Helical minibinder recognition of C-type lectin domain family 3 member A

A histidine on a target helix, with a ring able both to pack and to hydrogen-bond, marked this site on eutherian C-type lectin domain family 3 member A. Nearby lay glutamates, an arginine and loops bearing methionine and valine. All structures and binding effects described here were computed, with no experimental measurement.

Target sequence: MDKKDGDLKTQIEKLWREVNALKEMQALQTVCLRGTKVHKKCYLASEGLKHFHEANEDCISKGGTLVIPRNSDEINALRDYGKSSLPGVNDFWLGINDMVTEGKFVDVHGVTISFLNWDRAQPNGGKRENCALFSQSAQGKWSDEVCRSSKRYICEFIIPK

Starting binder sequence: PPHMTLEELGEAIDELSREVKEYYREVEASGNATEEQYETIDELERELFILWYEHFELERRAQ

This is the structural model for those sequences.
Amino acid sequence: MDKKDGDLKTQIEKLWREVNALKEMQALQTVCLRGTKVHKKCYLASEGLKHFHEANEDCISKGGTLVIPRNSDEINALRDYGKSSLPGVNDFWLGINDMVTEGKFVDVHGVTISFLNWDRAQPNGGKRENCALFSQSAQGKWSDEVCRSSKRYICEFIIPK
Amino acid sequence: PPHMTLEELGEAIDELSREVKEYYREVEASGNATEEQYETIDELERELFILWYEHFELERRAQ
Repeated sequence: MDKKDGDLKTQIEKLWREVNALKEMQALQTVCLRGTKVHKKCYLASEGLKHFHEANEDCISKGGTLVIPRNSDEINALRDYGKSSLPGVNDFWLGINDMVTEGKFVDVHGVTISFLNWDRAQPNGGKRENCALFSQSAQGKWSDEVCRSSKRYICEFIIPK
Repeated sequence: PPHMTLEELGEAIDELSREVKEYYREVEASGNATEEQYETIDELERELFILWYEHFELERRAQ
């Protein structure tokens, strides 16, 4: 039985997708060499200051997003990484905000967050402070801030299986 | 209007991101931003975030 041209085109398209996936994995490994690997994530600290949206777009352009800590272990990892990679920097952007609906905090994917790590009496900025900061002086607790502020940041990159 | 495609969302995001950057530059050049200018930035940034949300949501469905 002869193999049809349609079967060959389908196999070529699958191989092309696999090649592109390998290229993306190779790019991720390069970023992980410049940053640090923690569990199933890589972190990469910023070289400069940016507004929240510019910071997230910078991370997205590199294949990641602003960091979204999901548990206490990731908080501790970010404290350690931030001390070594952002020396003397007290706070940096998290990928968490309530810009769309005041009081409803979501991650940068728009998903309502389930892990909360607000500092005492935080958030306290109301409608003006819609973006979250990680604070080293507060042992990794969060505070809110005006999204237009210029802050250092850390990108996270999810390691695929 | 009907759903935007991933490509259309990406183009809308790129265009709005440029608009936000240009407006920030104008506001910073003034040295004395008005409340109306800040409100405009906040609205544009909210719209940009909504477009990113839709983009990520559509990517999840396409898997």

The 63-residue binder met the target mainly through its second helix, with Ser17 and Tyr24 contributing from the first. Each candidate was made from the best design so far, the working design, and compared with it.

The first candidate, L48N/Y53I, was predicted to bind far better. Binder Leu48 had simply rested against target His53, whereas Asn48 kept that contact and hydrogen-bonded to both His53 and target Glu57. Binder Ile53 lay against target Gly110, as the tyrosine had. An amide suited to its polar neighbours was a plausible source of the gain, though neither edit was tested alone. Both entered the working design.

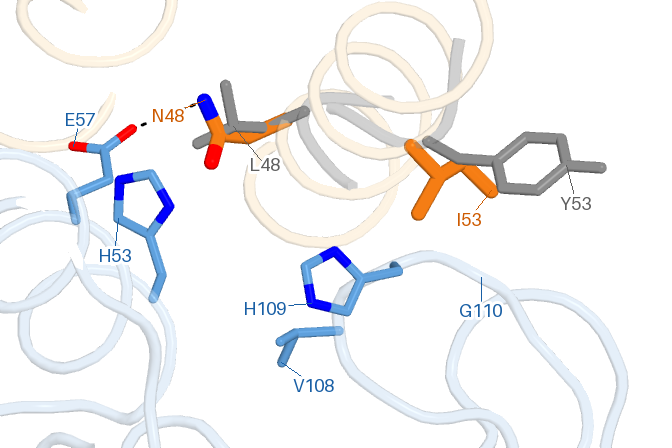
L48N/Y53I near target His53, Glu57 and Gly110, with old side chains gray, new ones orange and target residues blue. Throughout, dashed lines are the polar contacts of just the one model drawn; the description keeps to bonds found in a majority of the models.

E45R/F49Y scored below the working design. Binder Glu45 had packed against target His53, and Arg45 added a hydrogen bond to target His51 and a salt bridge to Glu54. Tyr49 retained most of the phenylalanine's contacts in the target's Asn97–Val108 region and hydrogen-bonded to Asn97 and the Asp107 backbone. Binder Tyr24, however, lost target Arg148. The new polar bonds may not have repaid the cost of shedding water.

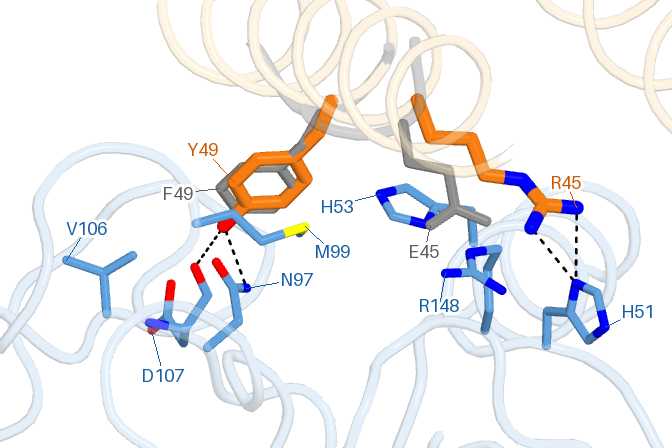
F49Y/E45R with target His51, His53, Asn97 and Asp107.

With F49K/F56Y, the model found binding less likely. Binder Phe49 had sat among target Met99, Val100 and Val108, and Phe56 against target Ile60 and His109. Neither replacement held a steady contact, and the binder adopted a different pose. A charged lysine was probably ill suited to that largely nonpolar patch.

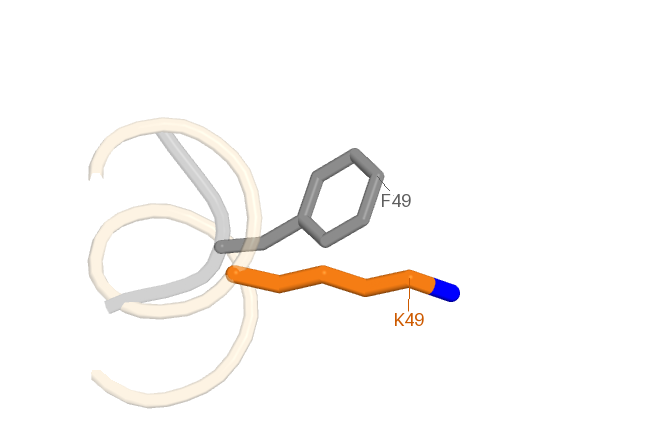
F49K, with the old binder laid onto the new pose and no target residue close enough to draw.

Y24G/R46E was expected to reduce affinity. Glycine removed the binder ring that had covered target His51 and Arg148, and it also tends to destabilize helices. Binder Arg46 had lain along target Met99 and donated a hydrogen bond to its backbone. Glu46, unable to act as that donor, touched target Val100 instead.

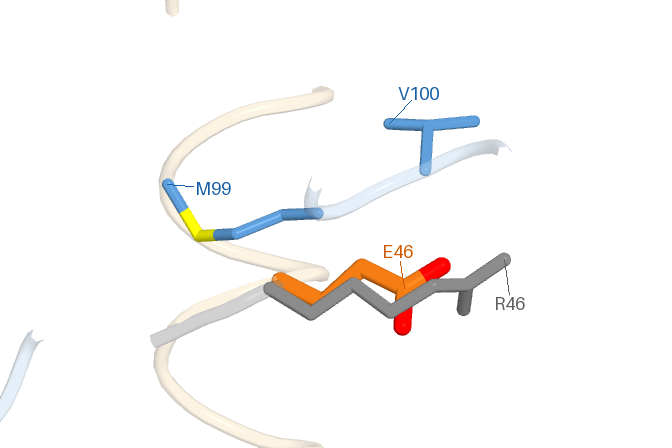
R46E beside target Met99 and Val100.

D42Y/I53F was predicted to bind far worse. The edits removed the binder carboxylate that paired with target Arg148 and put a ring where Ile53 had met target Gly110. The model could not place this candidate reliably, so its new contacts were unknown.

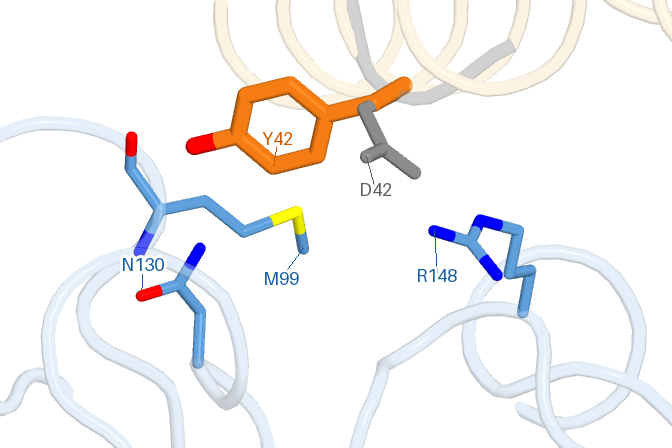
D42Y laid onto the earlier design's pose, near target Met99, Asn130 and Arg148.

Y24D/I53F likewise scored far below the working design. Aspartate replaced the binder ring that had rested on target His51 and Arg148, and again the pose was too uncertain to interpret. The shared Phe53 came under suspicion, but it was never tested alone, and the starting design had accommodated tyrosine there.

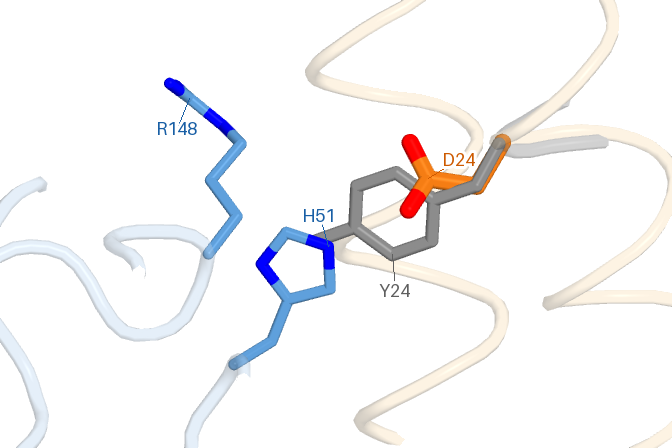
Y24D laid onto the earlier design's pose, beside target His51 and Arg148.

E45S/F56L was expected to hurt greatly. Binder Ser45 still touched target His53, but Leu56 kept only target His109, giving up the phenylalanine's contact with Ile60. Binder Trp52 also lost its packing and hydrogen bond with target Glu57, bonding instead to the Val108 backbone. The smaller side chains may have let this end of the interface shift.

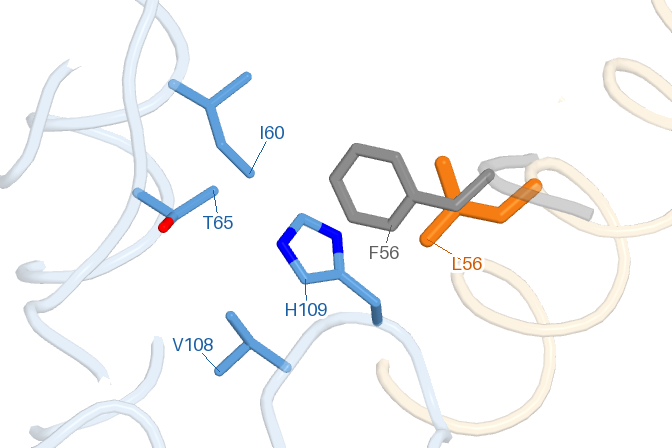
F56L among target Ile60, Thr65, Val108 and His109.

For R46Y/I50V, the prediction was worse binding. Binder Tyr46 lay against target Met99 and Val100 but lacked the arginine's hydrogen bond to the Met99 backbone. Shortening binder Ile50 removed an already faint contact with Val100. Both replacements of Arg46 had thus forfeited the same bond, suggesting that it mattered, although each came with another edit.

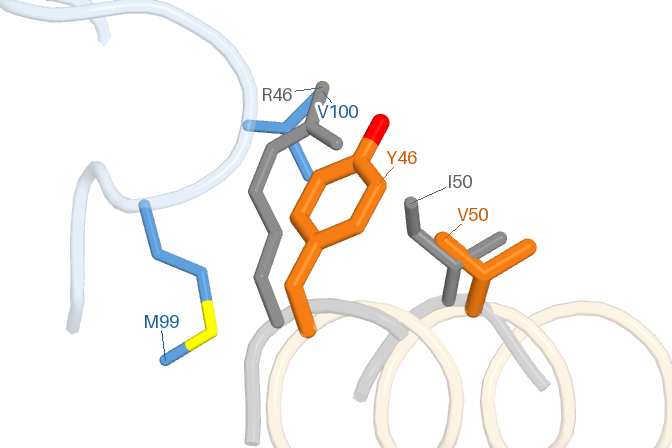
R46Y/I50V beside target Met99 and Val100.

The single edit F49W made binding far less likely, by the model. Compared with phenylalanine, binder Trp49 reached target Phe52, His53 and Asp107 but left Val100 and Val106. Binder Trp52 again lost its hydrogen bond to target Glu57. The indole was probably too bulky to fit without disturbing its neighbours.

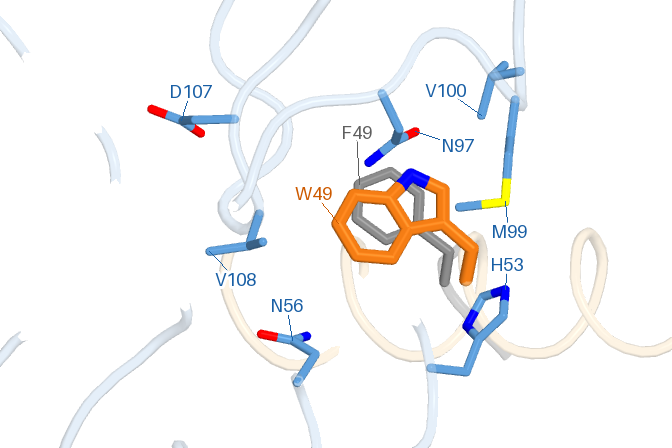
F49W among target His53, Asn97, Met99, Asp107 and Val108.

I41D was predicted to bind worse. Binder Ile41 had packed against target Arg148. Asp41 formed a salt bridge with that arginine, while binder Asp42 lost its own. The edit apparently just moved an existing charge pair and sacrificed a nonpolar contact.

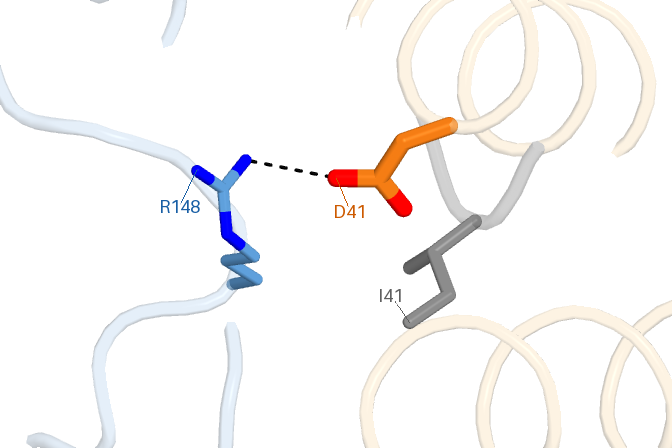
I41D beside target Arg148.

Y38Q/I53W also scored below the working design. Binder Tyr38 had leaned on target Arg148, which Gln38 only grazed, and the Asp42 salt bridge disappeared. Binder Trp53 kept the contact with target Gly110 and added packing and a backbone hydrogen bond at His109. Any benefit there may have been outweighed by the looser hold on Arg148.

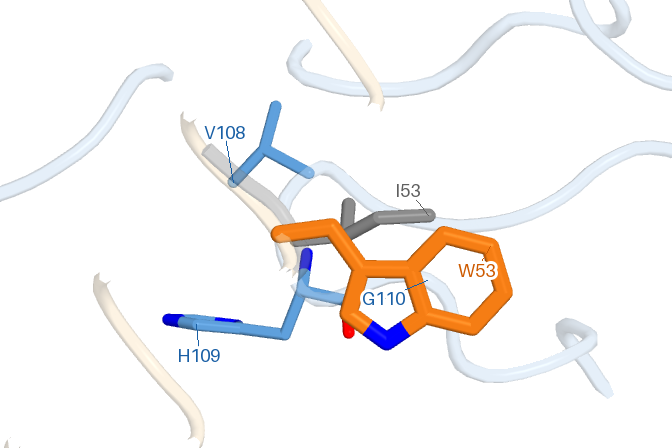
I53W near target Val108, His109 and Gly110.

Y24N/N48Q was expected to reduce affinity. Binder Asn24 only brushed target His51 and Arg148, which the tyrosine had covered. Gln48 still packed against target His53 but lost the asparagine's hydrogen bonds to His53 and Glu57. The extra methylene probably carried the amide out of position.

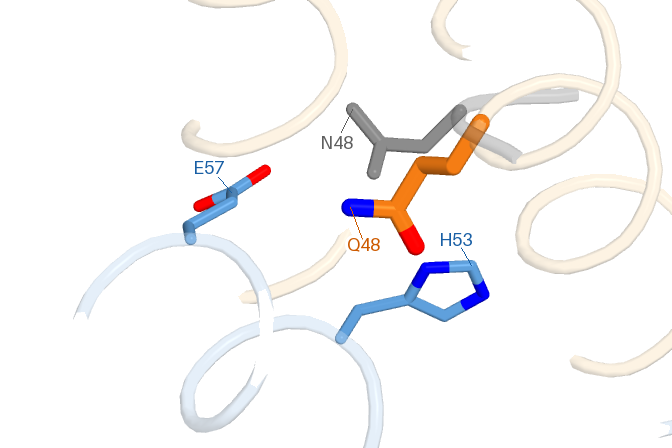
N48Q beside target His53 and Glu57.

F49I was predicted to bind better. Of the phenylalanine's broad set of partners, binder Ile49 retained only target Met99, while binder Tyr24 shifted from target Arg148 to His53. These contacts did not readily explain the gain. Given the results with tyrosine, lysine and tryptophan, a compact nonpolar side chain may have let the helix seat more comfortably. Ile49 joined the working design.

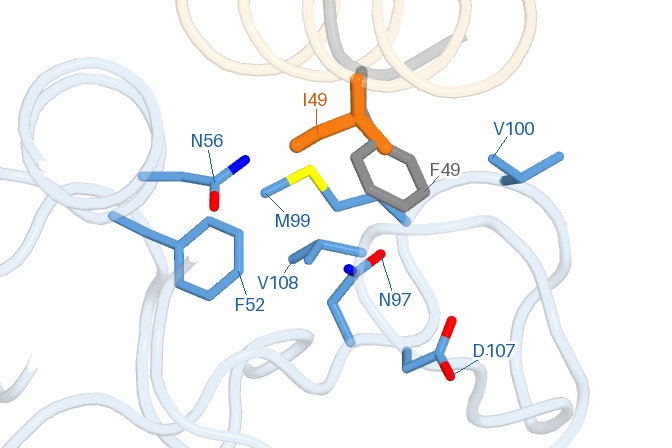
F49I among target Phe52, Asn97, Met99, Val100 and Val108.

Y24H was expected to hurt. Binder Tyr24 had been resting on target His51 and His53. The histidine hydrogen-bonded to His51 and exchanged His53 for Arg148, but binder Ile49 lost target Met99, which may have cost more than the new bond supplied.

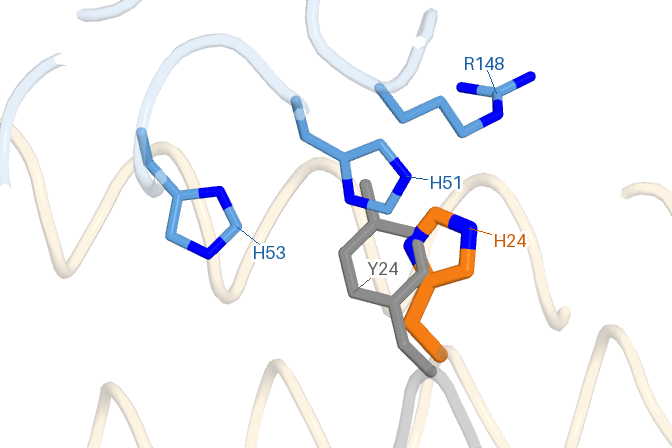
Y24H with target His51, His53 and Arg148.

Y24H/E45V was expected to enhance affinity. Binder His24 again lay against target His51 and Arg148. Val45 gave up the glutamate's hydrogen bond to target His53 but packed against both His53 and Met99, and binder Ile50 settled against target Val100. Since Y24H alone had scored lower, E45V made the difference in this background, probably by placing a small nonpolar group between the ring and the methionine. Both edits were carried forward.

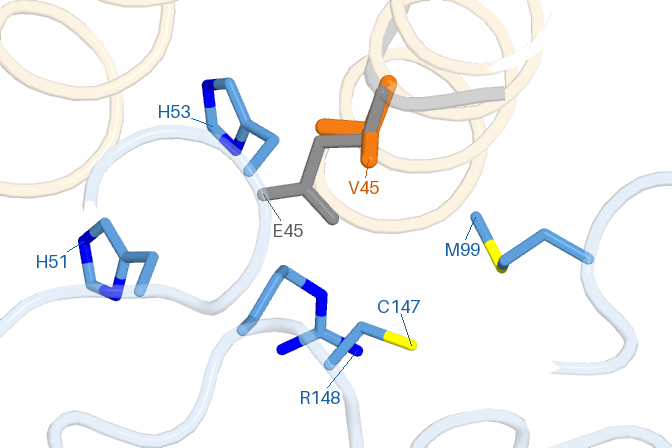
E45V with target His51, His53, Met99 and Arg148.

H55Y left predicted binding about the same. Neither histidine nor tyrosine at binder position 55 held a steady contact with the target, and the edit was not kept.

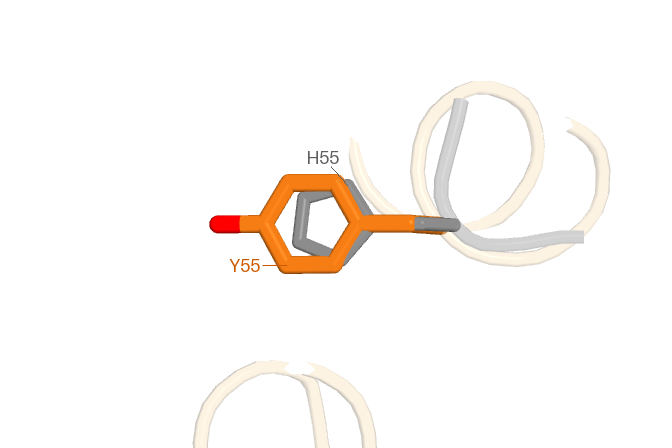
H55Y, with no target residue close enough to draw.

The best design overall combined Y24H/E45V/L48N/F49I/Y53I. It was predicted to bind far better than the start, with a confidently modelled interface.

Final binder sequence: PPHMTLEELGEAIDELSREVKEYHREVEASGNATEEQYETIDELVRENIILWIEHFELERRAQ

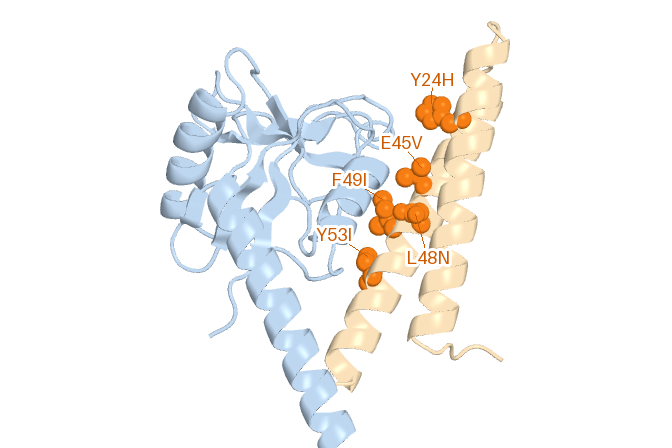
The final complex, with the target pale blue, the binder pale orange and side chains that differ from the start as orange spheres.

The predictions favored a helix with compact side chains at its centre: Val45 against target His53 and Met99, Ile49 against target Phe52 and Met99, and the short amide of Asn48 beside target His53 and Glu57. Glu57 also accepted hydrogen bonds from binder Ser17 and Trp52. At one end, target Arg148 was best met by the charge of binder Asp42, the packing of Tyr38 and Ile41, and a ring at position 24, with histidine favored only alongside Val45. Along the loops, the preferred design kept binder Arg46 bonded to the target Met99 backbone, Ile50 against Val100, Ile53 against His109 and Gly110, and Phe56 against Ile60 and His109.

The clearest things to avoid, by the model, were tryptophan at binder position 49 and aspartate at 41. Paired edits also argued, less directly, against polar groups at 49, a longer amide at 48, phenylalanine at 53, and removing the rings at 24, 38 or 56 or the charges at 42 or 46. Extra contacts alone were no guarantee of better predicted binding.